# Fitting a nanobody to the sheet face of a DUF1934 protein

The nanobody in this study covers a β-sheet surface and its bordering loops on a DUF1934 domain-containing protein from Sporolactobacillaceae. The strands present mostly leucines, valines and aromatic rings, interrupted by charged side chains, while one neighboring loop offers a hydrophobic proline and leucine.

Target sequence: MNNVNRSYTDKQAADFQQPVMIHLISKVMRPDGPTEEMELYTDGVLYKKGAVFYLRYREEVKDIGPVDHTIKIQDGEGMILRKGPVAMRQPLKAGASTEGTYETPLGMMRTLTETDRCHVRWHEEQGCGHIDLGYHLYLQGQDVGWFHLNFQLKKAH

Starting nanobody: DVQLVESGGGLVNPGGSLRLSCAASGRPLSLATNGWFRQAPGKEREFVVAISPDGSTRDAVSLEGRFTISRDNAKNTVYLQINSLRPEDTAVYYCASAYLVVSKDTPTDYVRLYWGQGTLVTVSS

A model of the two together, with the target as the first chain:
Amino acid sequence: MNNVNRSYTDKQAADFQQPVMIHLISKVMRPDGPTEEMELYTDGVLYKKGAVFYLRYREEVKDIGPVDHTIKIQDGEGMILRKGPVAMRQPLKAGASTEGTYETPLGMMRTLTETDRCHVRWHEEQGCGHIDLGYHLYLQGQDVGWFHLNFQLKKAH
Amino acid sequence: DVQLVESGGGLVNPGGSLRLSCAASGRPLSLATNGWFRQAPGKEREFVVAISPDGSTRDAVSLEGRFTISRDNAKNTVYLQINSLRPEDTAVYYCASAYLVVSKDTPTDYVRLYWGQGTLVTVSS
């Protein structure tokens, strides 16, 4: 009986798991307030599985505790996931409106996003890339504001 | 920040009714999902009822509709009406509210829960 050696081909680029340094730049424009810009520097892991990227990082939020973030993104579609004292799941689709949820002990709170930017780019040879999310958020029908999240990513180690 | 203060607890006869109040300060309750929990002696804290910003309500099925939540936005107060009281309703009742929190220290908005200190309801046996 002949053994068939399984060739490993790189047709859509290899899957990987890569520790990264993260510089998040956030701009938020609320309906009744000024535009705010904030930054977060942290560490995380970038996963690639097929055409899909996952960025995972933990944020210690004062008075709330640890929040585990996952950004799932591909081809103008994405998902913001948060786990912690409350759980969040927010689909994003460029050019569309999508519904999401916050799960709390008081029940599910519904969100709606109108997404205009949902991009990912990774440059393996340079060991850097970015994720760029832009969306308008409503919580329980209330206008929360416009969010632009830009994740600058660099290989760690 | 948000403070929640419950009141209206006390001793009540079986079959009676009681109305609890939860006064909020710091932020409007109209921007939150508000609700009530209770903790009977020796038991875990359990969900009772909630009201969403749009006024829709949800209650624990096991409580058979005896518990009704309402909100007065002008007074920034949420209420729990308890009808047909039974000895097993004896518990500390807690007000809770879930808000979207905006912070200058993080780029991420979060939903955060705030709790009151509780008010004791005792149903005589």

Residues are numbered sequentially along each chain, without an antibody numbering scheme. All structures and binding effects here are model predictions, and experiments might show something different.

At the start, the binder's CDR3 loop lies across the strands, while its Thr33, Phe37, Arg58 and Ala96 gather around target Leu106. Each mutant is made from, and compared with, the best design so far, called the baseline.

## 1. P53L/L113F

P53L/L113F scores below the starting design. In CDR2, Pro53 rests against target Gln140, whereas leucine only grazes that loop, and binder Thr33 loses its hydrogen bond to Gln140. In CDR3, Phe113 extends its contact from target Pro105 to Leu106, apparently too little compensation.

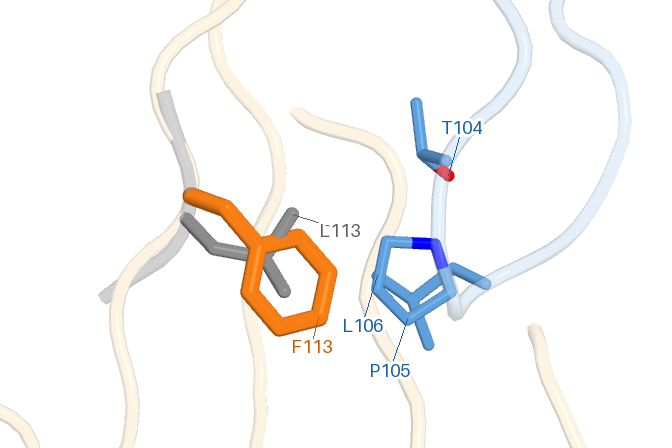
L113F beside target Thr104, Pro105 and Leu106, with the old side chain gray, the new one orange and target residues blue. The close-ups each come from a single predicted structure, whose polar contacts are dashed; the description keeps to bonds found in a majority of the models.

## 2. L31I/Y110H

Predicted binding is improved by L31I/Y110H, which becomes the baseline. In CDR1, Ile31 settles against target Gln142, which leucine hardly reaches. In CDR3, His110 gives up tyrosine's hydrogen bond to target His69 but keeps the bond to Glu59 and the packing against Val61, Ile64 and Val67. The smaller polar ring seems sufficient for this mixed patch. Binder Asp105 also gains a salt bridge to target Lys62, although neither substitution can be credited separately.

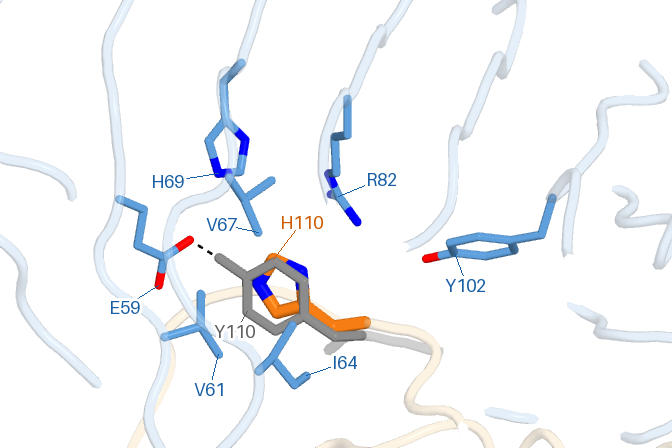
Y110H among target Glu59, Val61, Ile64, Val67 and His69.

## 3. G35W/P107L

G35W/P107L underperforms in silico. Trp35, in CDR1, adds packing against target Leu106 and Met109, but binder Thr33 loses its hold on Leu106 and Gln140. In CDR3, Leu107 still covers target Leu24 and Leu40 but lacks proline's backbone hydrogen bond to Ser26. The added hydrophobic bulk may come at the expense of an existing fit.

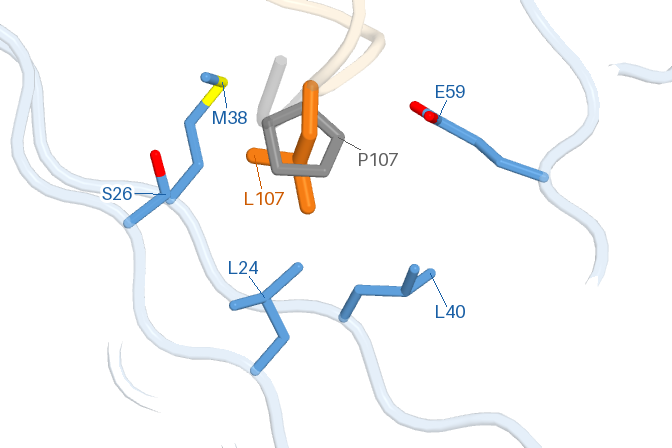
P107L with target Leu24, Ser26, Met38 and Leu40.

## 4. A98R/L100I

The CDR3 pair A98R/L100I reduces predicted binding. Arg98 reaches beyond alanine's contact with target Met109 to hydrogen-bond with Thr104 and the Gly107 backbone. Ile100, however, leaves the target's hydrophobic Tyr102, Leu139 and Val144 for Met109 and Gln142. Isoleucine branches closer to the backbone than leucine and may fit that cluster less well.

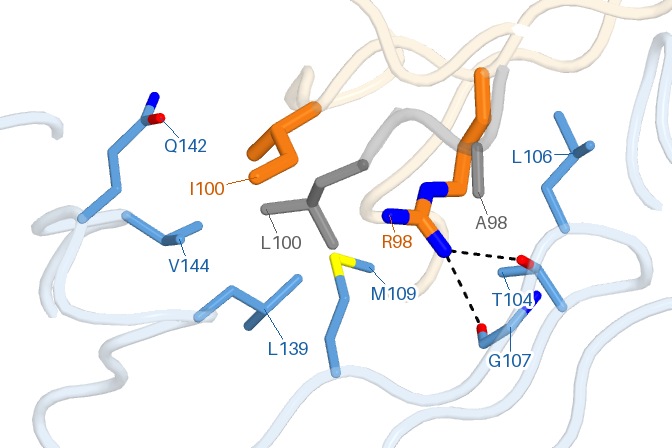
A98R and L100I near target Thr104, Gly107, Met109, Leu139 and Val144.

## 5. G35W/T106L

G35W/T106L scores far below the baseline. Before the change, Gly35 only brushes target Leu106, while Thr106 in CDR3 hydrogen-bonds to target Glu59 and touches Val61. Leucine has no hydroxyl for that bond, and tryptophan needs much more room than glycine. The mutant cannot be placed reliably on the target, so these explanations remain conjecture.

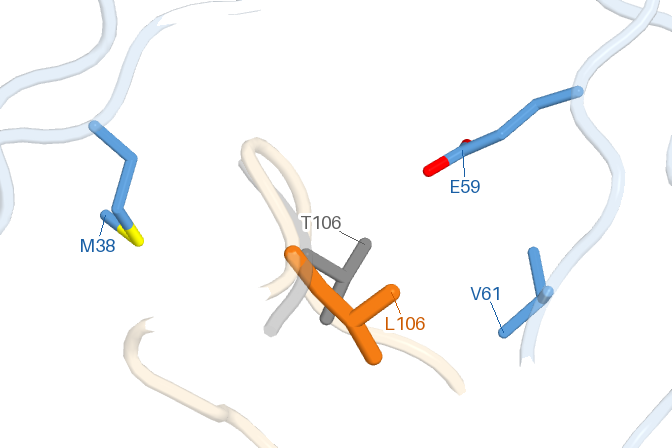
T106L with target Met38, Glu59 and Val61.

## 6. P107S/L113Q

With P107S/L113Q, predicted binding is reduced. Ser107 keeps the backbone bond to target Ser26 and adds hydrogen bonding to Glu59, but it no longer covers Leu24, and binder Thr106 loses its own bond to Glu59. Gln113 meets target Pro105 as leucine does. Proline's rigid, nonpolar ring may be worth more here than added polar contacts.

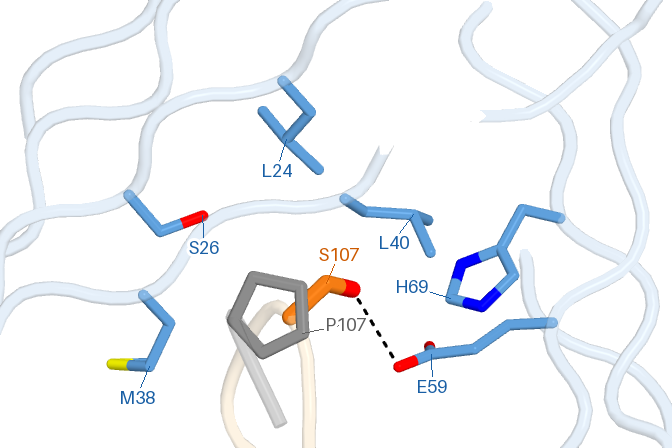
P107S with target Leu24, Ser26, Leu40 and Glu59.

## 7. D109P/H110S

The mutant D109P/H110S underperforms the baseline in silico. In CDR3, Pro109 preserves aspartate's backbone bonds to target Arg82 and Tyr102 and lies against Leu137 as well as Phe147. Ser110 loses histidine's bond to target Glu59 and its packing against Val61, Ile64 and Val67. Uncovering that patch is the likelier cost.

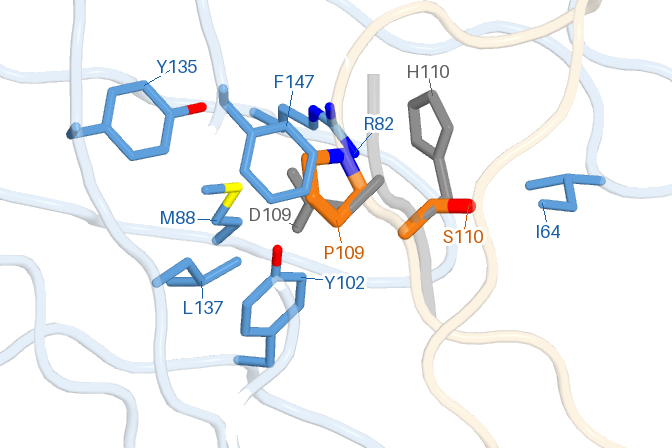
D109P and H110S near target Ile64, Arg82, Tyr102, Leu137 and Phe147.

## 8. L100Y/T108I

L100Y/T108I scores below the baseline. Tyr100 retains target Leu139 and Val144 but loses Tyr102, and Ile108 stays beside target Arg82 while trading Leu149 for His69. Binder His110 also loses contact with target Glu59 and Val61, suggesting that the larger side chains disturb how CDR3 sits.

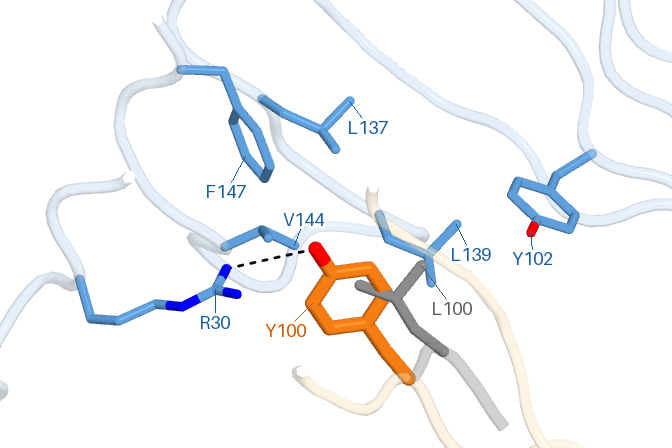
L100Y among target Tyr102, Leu137, Leu139 and Val144.

## 9. V102Y/P107E

Predicted binding falls with V102Y/P107E. The binder's new Tyr102 leans on target Arg30, as valine does. Glu107 forms hydrogen bonds to target Tyr57 and His69 but gives up proline's contacts with Ser26 and Leu40. It also brings a negative charge close to target Glu59, and repulsion may offset the new bonds.

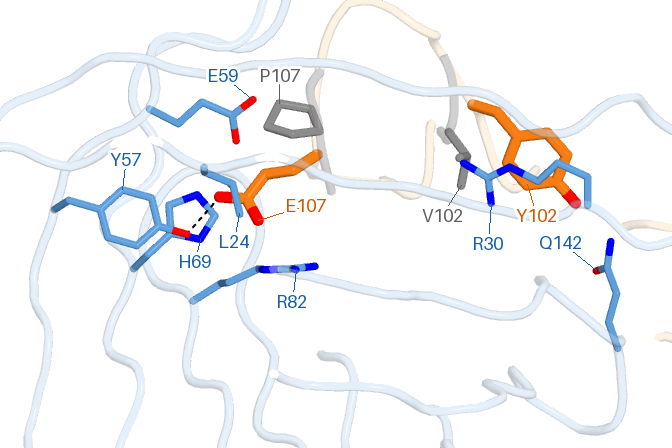
P107E and V102Y with target Leu24, Arg30, Tyr57, Glu59 and His69.

## 10. N34F/G35E

The CDR1 mutant N34F/G35E underperforms in silico. Both original residues only skim target Leu106. Phe34 finds no lasting partner, while Glu35 presses against that leucine, plausibly a poor setting for a charge. Binder Thr33 loses target Leu106 and Gln140, and framework Phe37 loses target Pro105.

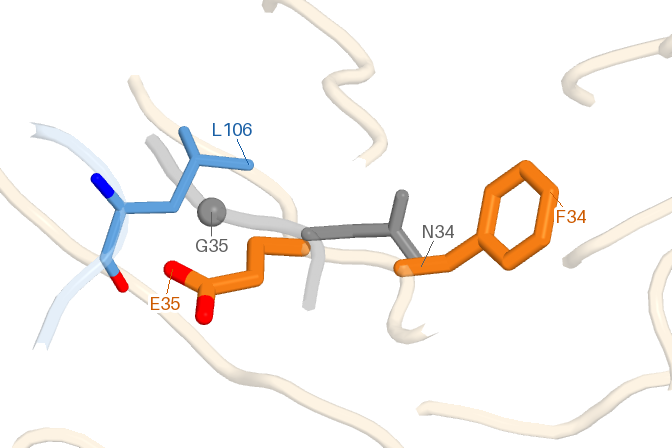
G35E and N34F beside target Leu106.

## 11. V102I/L113V

V102I/L113V outperforms the baseline in silico, and both substitutions are carried forward. Binder Val102 rests against target Arg30; isoleucine also reaches Val28 and Phe147 and makes a backbone hydrogen bond to Arg30. Val113 largely withdraws from target Pro105, and binder His110 loses its bond to target Glu59. Fuller hydrophobic packing by Ile102 is a plausible source of the gain, though it is not tested alone.

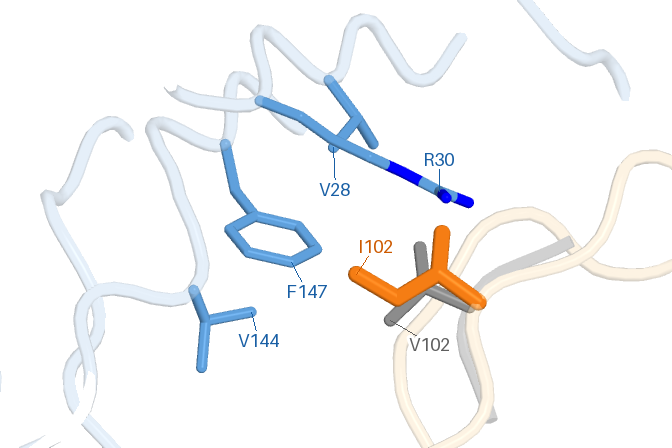
V102I with target Val28, Arg30, Val144 and Phe147.

## 12. D109L/V111H

D109L/V111H scores below the new baseline. There, binder Asp109 forms a salt bridge with target Arg82 and hydrogen bonds with Arg82 and Tyr102, whereas Leu109 makes only glancing contacts. His111 gains hydrogen bonds to target Tyr102 but abandons valine's packing against Val86 and Met109. Lost backbone anchoring and lost nonpolar contact may both contribute.

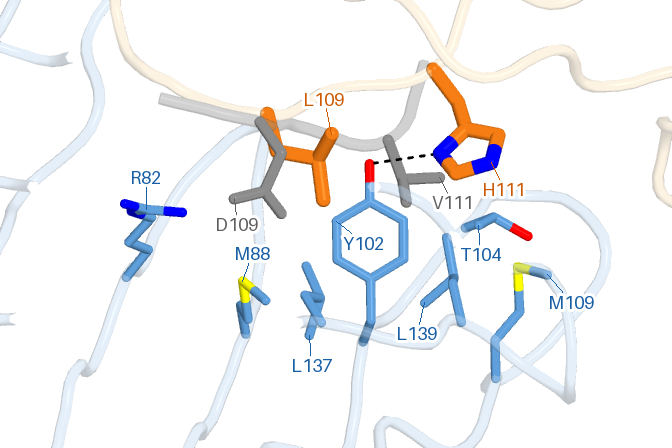
D109L and V111H near target Arg82, Tyr102, Thr104 and Met109.

## 13. I102V/V111A

Predicted binding is reduced by I102V/V111A. Binder Val102 keeps target Arg30 and Phe147 but falls short of Val28, and Ala111 keeps target Val86 and Tyr102 but misses Met109. Each substitution removes carbon from a hydrophobic contact, consistent with a less completely filled interface.

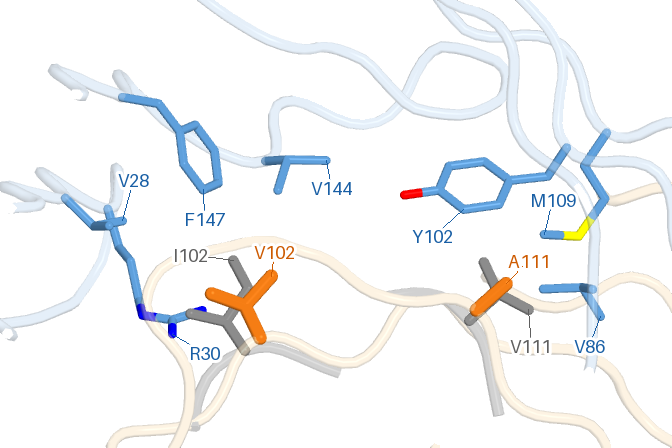
I102V and V111A with target Val28, Arg30, Val86, Tyr102 and Met109.

## 14. P53V/A96R

P53V/A96R underperforms by a wide margin in silico. In the baseline, Pro53 lies against target Gln140, and Ala96, at the base of CDR3, against target Leu106. A long, charged arginine could be hard to accommodate beside that leucine, but no dependable model of the mutant complex emerges to show the cause.

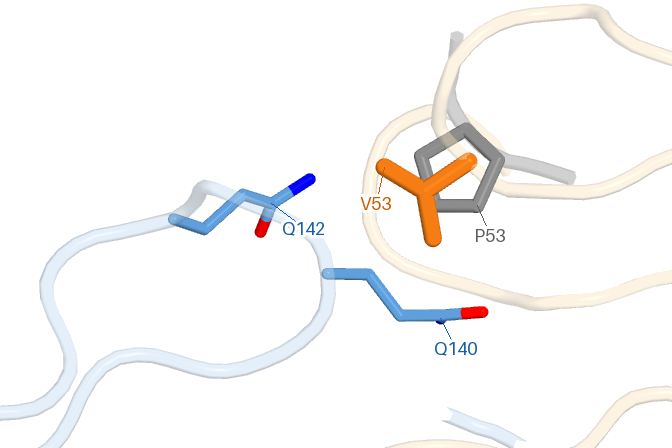
P53V near target Gln140 and Gln142, with the mutant laid onto the baseline's pose.

## 15. D109T/R112S

The pair D109T/R112S scores below the baseline. Thr109 keeps the backbone bond to target Arg82 and the contact with Phe147, but loses the salt bridge and the bonds to Tyr102. Further along CDR3, Ser112 forfeits arginine's salt bridge to target Asp63 and most of its contact with Ile64. Serine probably lacks the reach and charge for that loop, though either substitution could contribute.

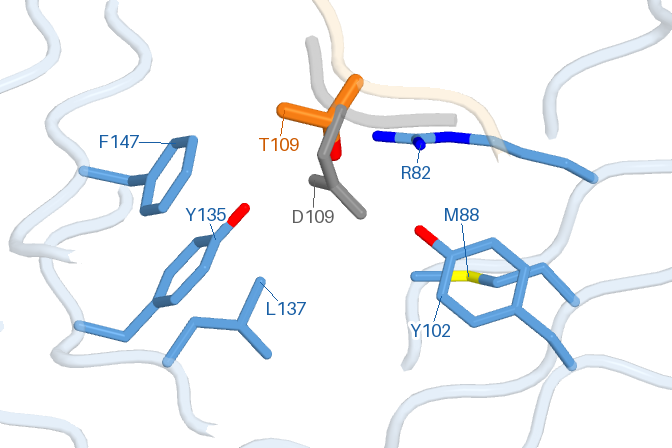
D109T with target Arg82, Tyr102 and Phe147.

## 16. T106S/D109P

T106S/D109P improves predicted binding and becomes the baseline. Ser106 keeps the hydrogen bond to target Glu59 while shedding threonine's contact with Val61. Pro109 loses the salt bridge to target Arg82 and the bonds to Tyr102, yet retains the backbone bond to Arg82 and the packing against Phe147. Binder Thr108 now hydrogen-bonds to that arginine, and binder His110 rests against it.

Proline may help hold the loop in a suitable shape. Its presence in mutant 7 as well points to H110S as the liability there, although the backgrounds differ.

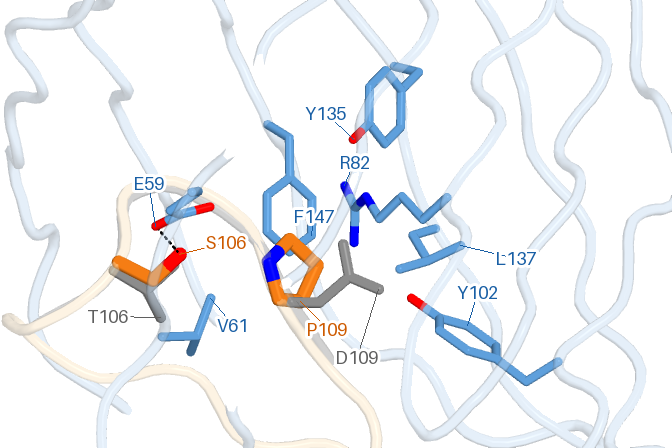
D109P and T106S with target Glu59, Val61, Arg82, Tyr102 and Phe147.

## 17. G35Y/L100D

With G35Y/L100D, predicted binding is sharply reduced. Asp100 forms a salt bridge to target Arg30 but vacates leucine's place against Tyr102, Leu139 and Val144. Tyr35 meets target Leu106 and Met109, while binder Thr33 and Pro53 lose target Gln140. An ion pair seems a poor exchange for hydrophobic packing, and bulk at binder position 35 may add to the cost.

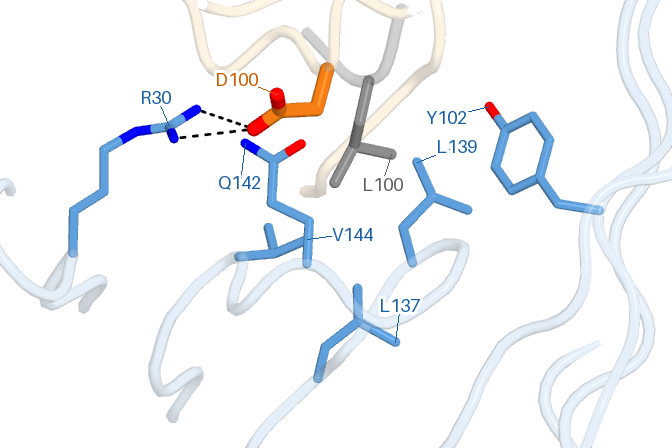
L100D among target Arg30, Tyr102, Leu139 and Val144.

## 18. G35K/S97T

G35K/S97T scores far below the baseline. Thr97 in CDR3, like serine, scarcely meets target Leu106. Lys35 lies along that leucine and hydrogen-bonds to its backbone, while binder Arg58 loses its own bond there. Binder Phe37 and Pro53 also part from target Pro105 and Gln140, respectively. Again, a side chain at position 35 appears to displace established contacts.

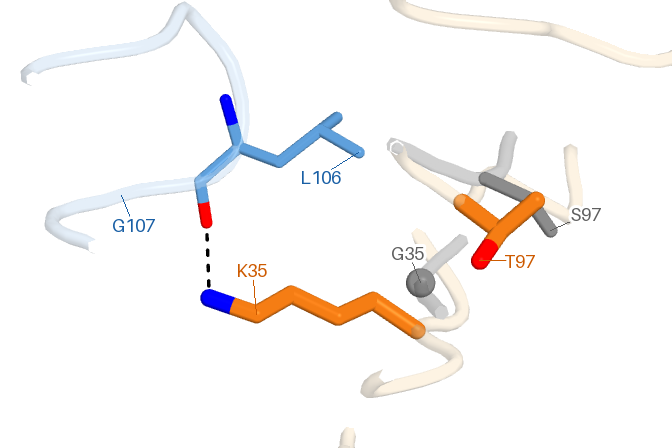
G35K and S97T beside target Leu106 and Gly107.

## The resulting design and what the target favors

The best design is mutant 16, which carries L31I/V102I/T106S/D109P/Y110H/L113V. It scores far above the starting nanobody, and its interface is predicted with confidence.

Final nanobody: DVQLVESGGGLVNPGGSLRLSCAASGRPLSIATNGWFRQAPGKEREFVVAISPDGSTRDAVSLEGRFTISRDNAKNTVYLQINSLRPEDTAVYYCASAYLVISKDSPTPHVRVYWGQGTLVTVSS

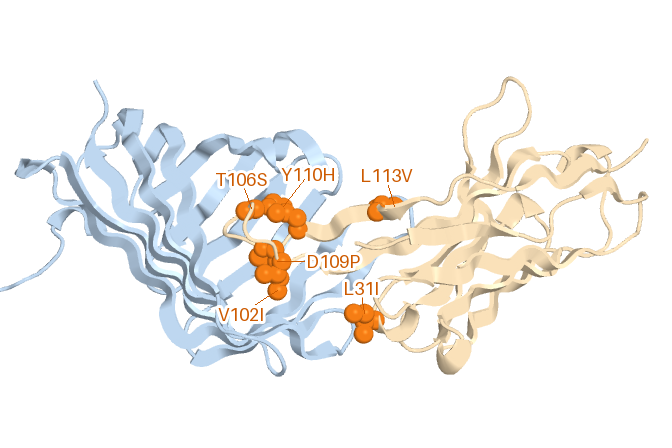
The final complex, with the target pale blue, the binder pale orange and side chains that differ from the start as orange spheres.

Because the substitutions come in pairs, preferences at single positions are inferences. The predictions favor a CDR3 that covers the sheet with medium-sized aliphatic side chains: Leu100 against target Tyr102, Leu139 and Val144, Ile102 against target Val28 and Arg30, and Val111 against target Val86, Tyr102 and Met109. Compact rings suit the stretch between them, with Pro107 over target Leu24 and Leu40, Pro109 over target Phe147, and His110 over target Val61, Ile64 and Val67.

The favored polar residues have specific partners. Small hydroxyl side chains at binder positions 106 and 108 meet target Glu59 and Arg82, and binder Arg112 pairs with target Asp63. At the edges, binder Ile31, Thr33 and Pro53 hold the target's Gln140 and Gln142 region, while binder Phe37, Arg58 and a small Ala96 surround target Leu106.

The predictions also favor keeping binder Gly35, since every mutant with a bulky or charged replacement scores lower. They argue against charge at binder positions 96, 100 and 107, and against cutting positions 110 to 112 down to serine or alanine. On this surface, a new hydrogen bond or salt bridge is seldom predicted to repay the loss of well-fitted packing.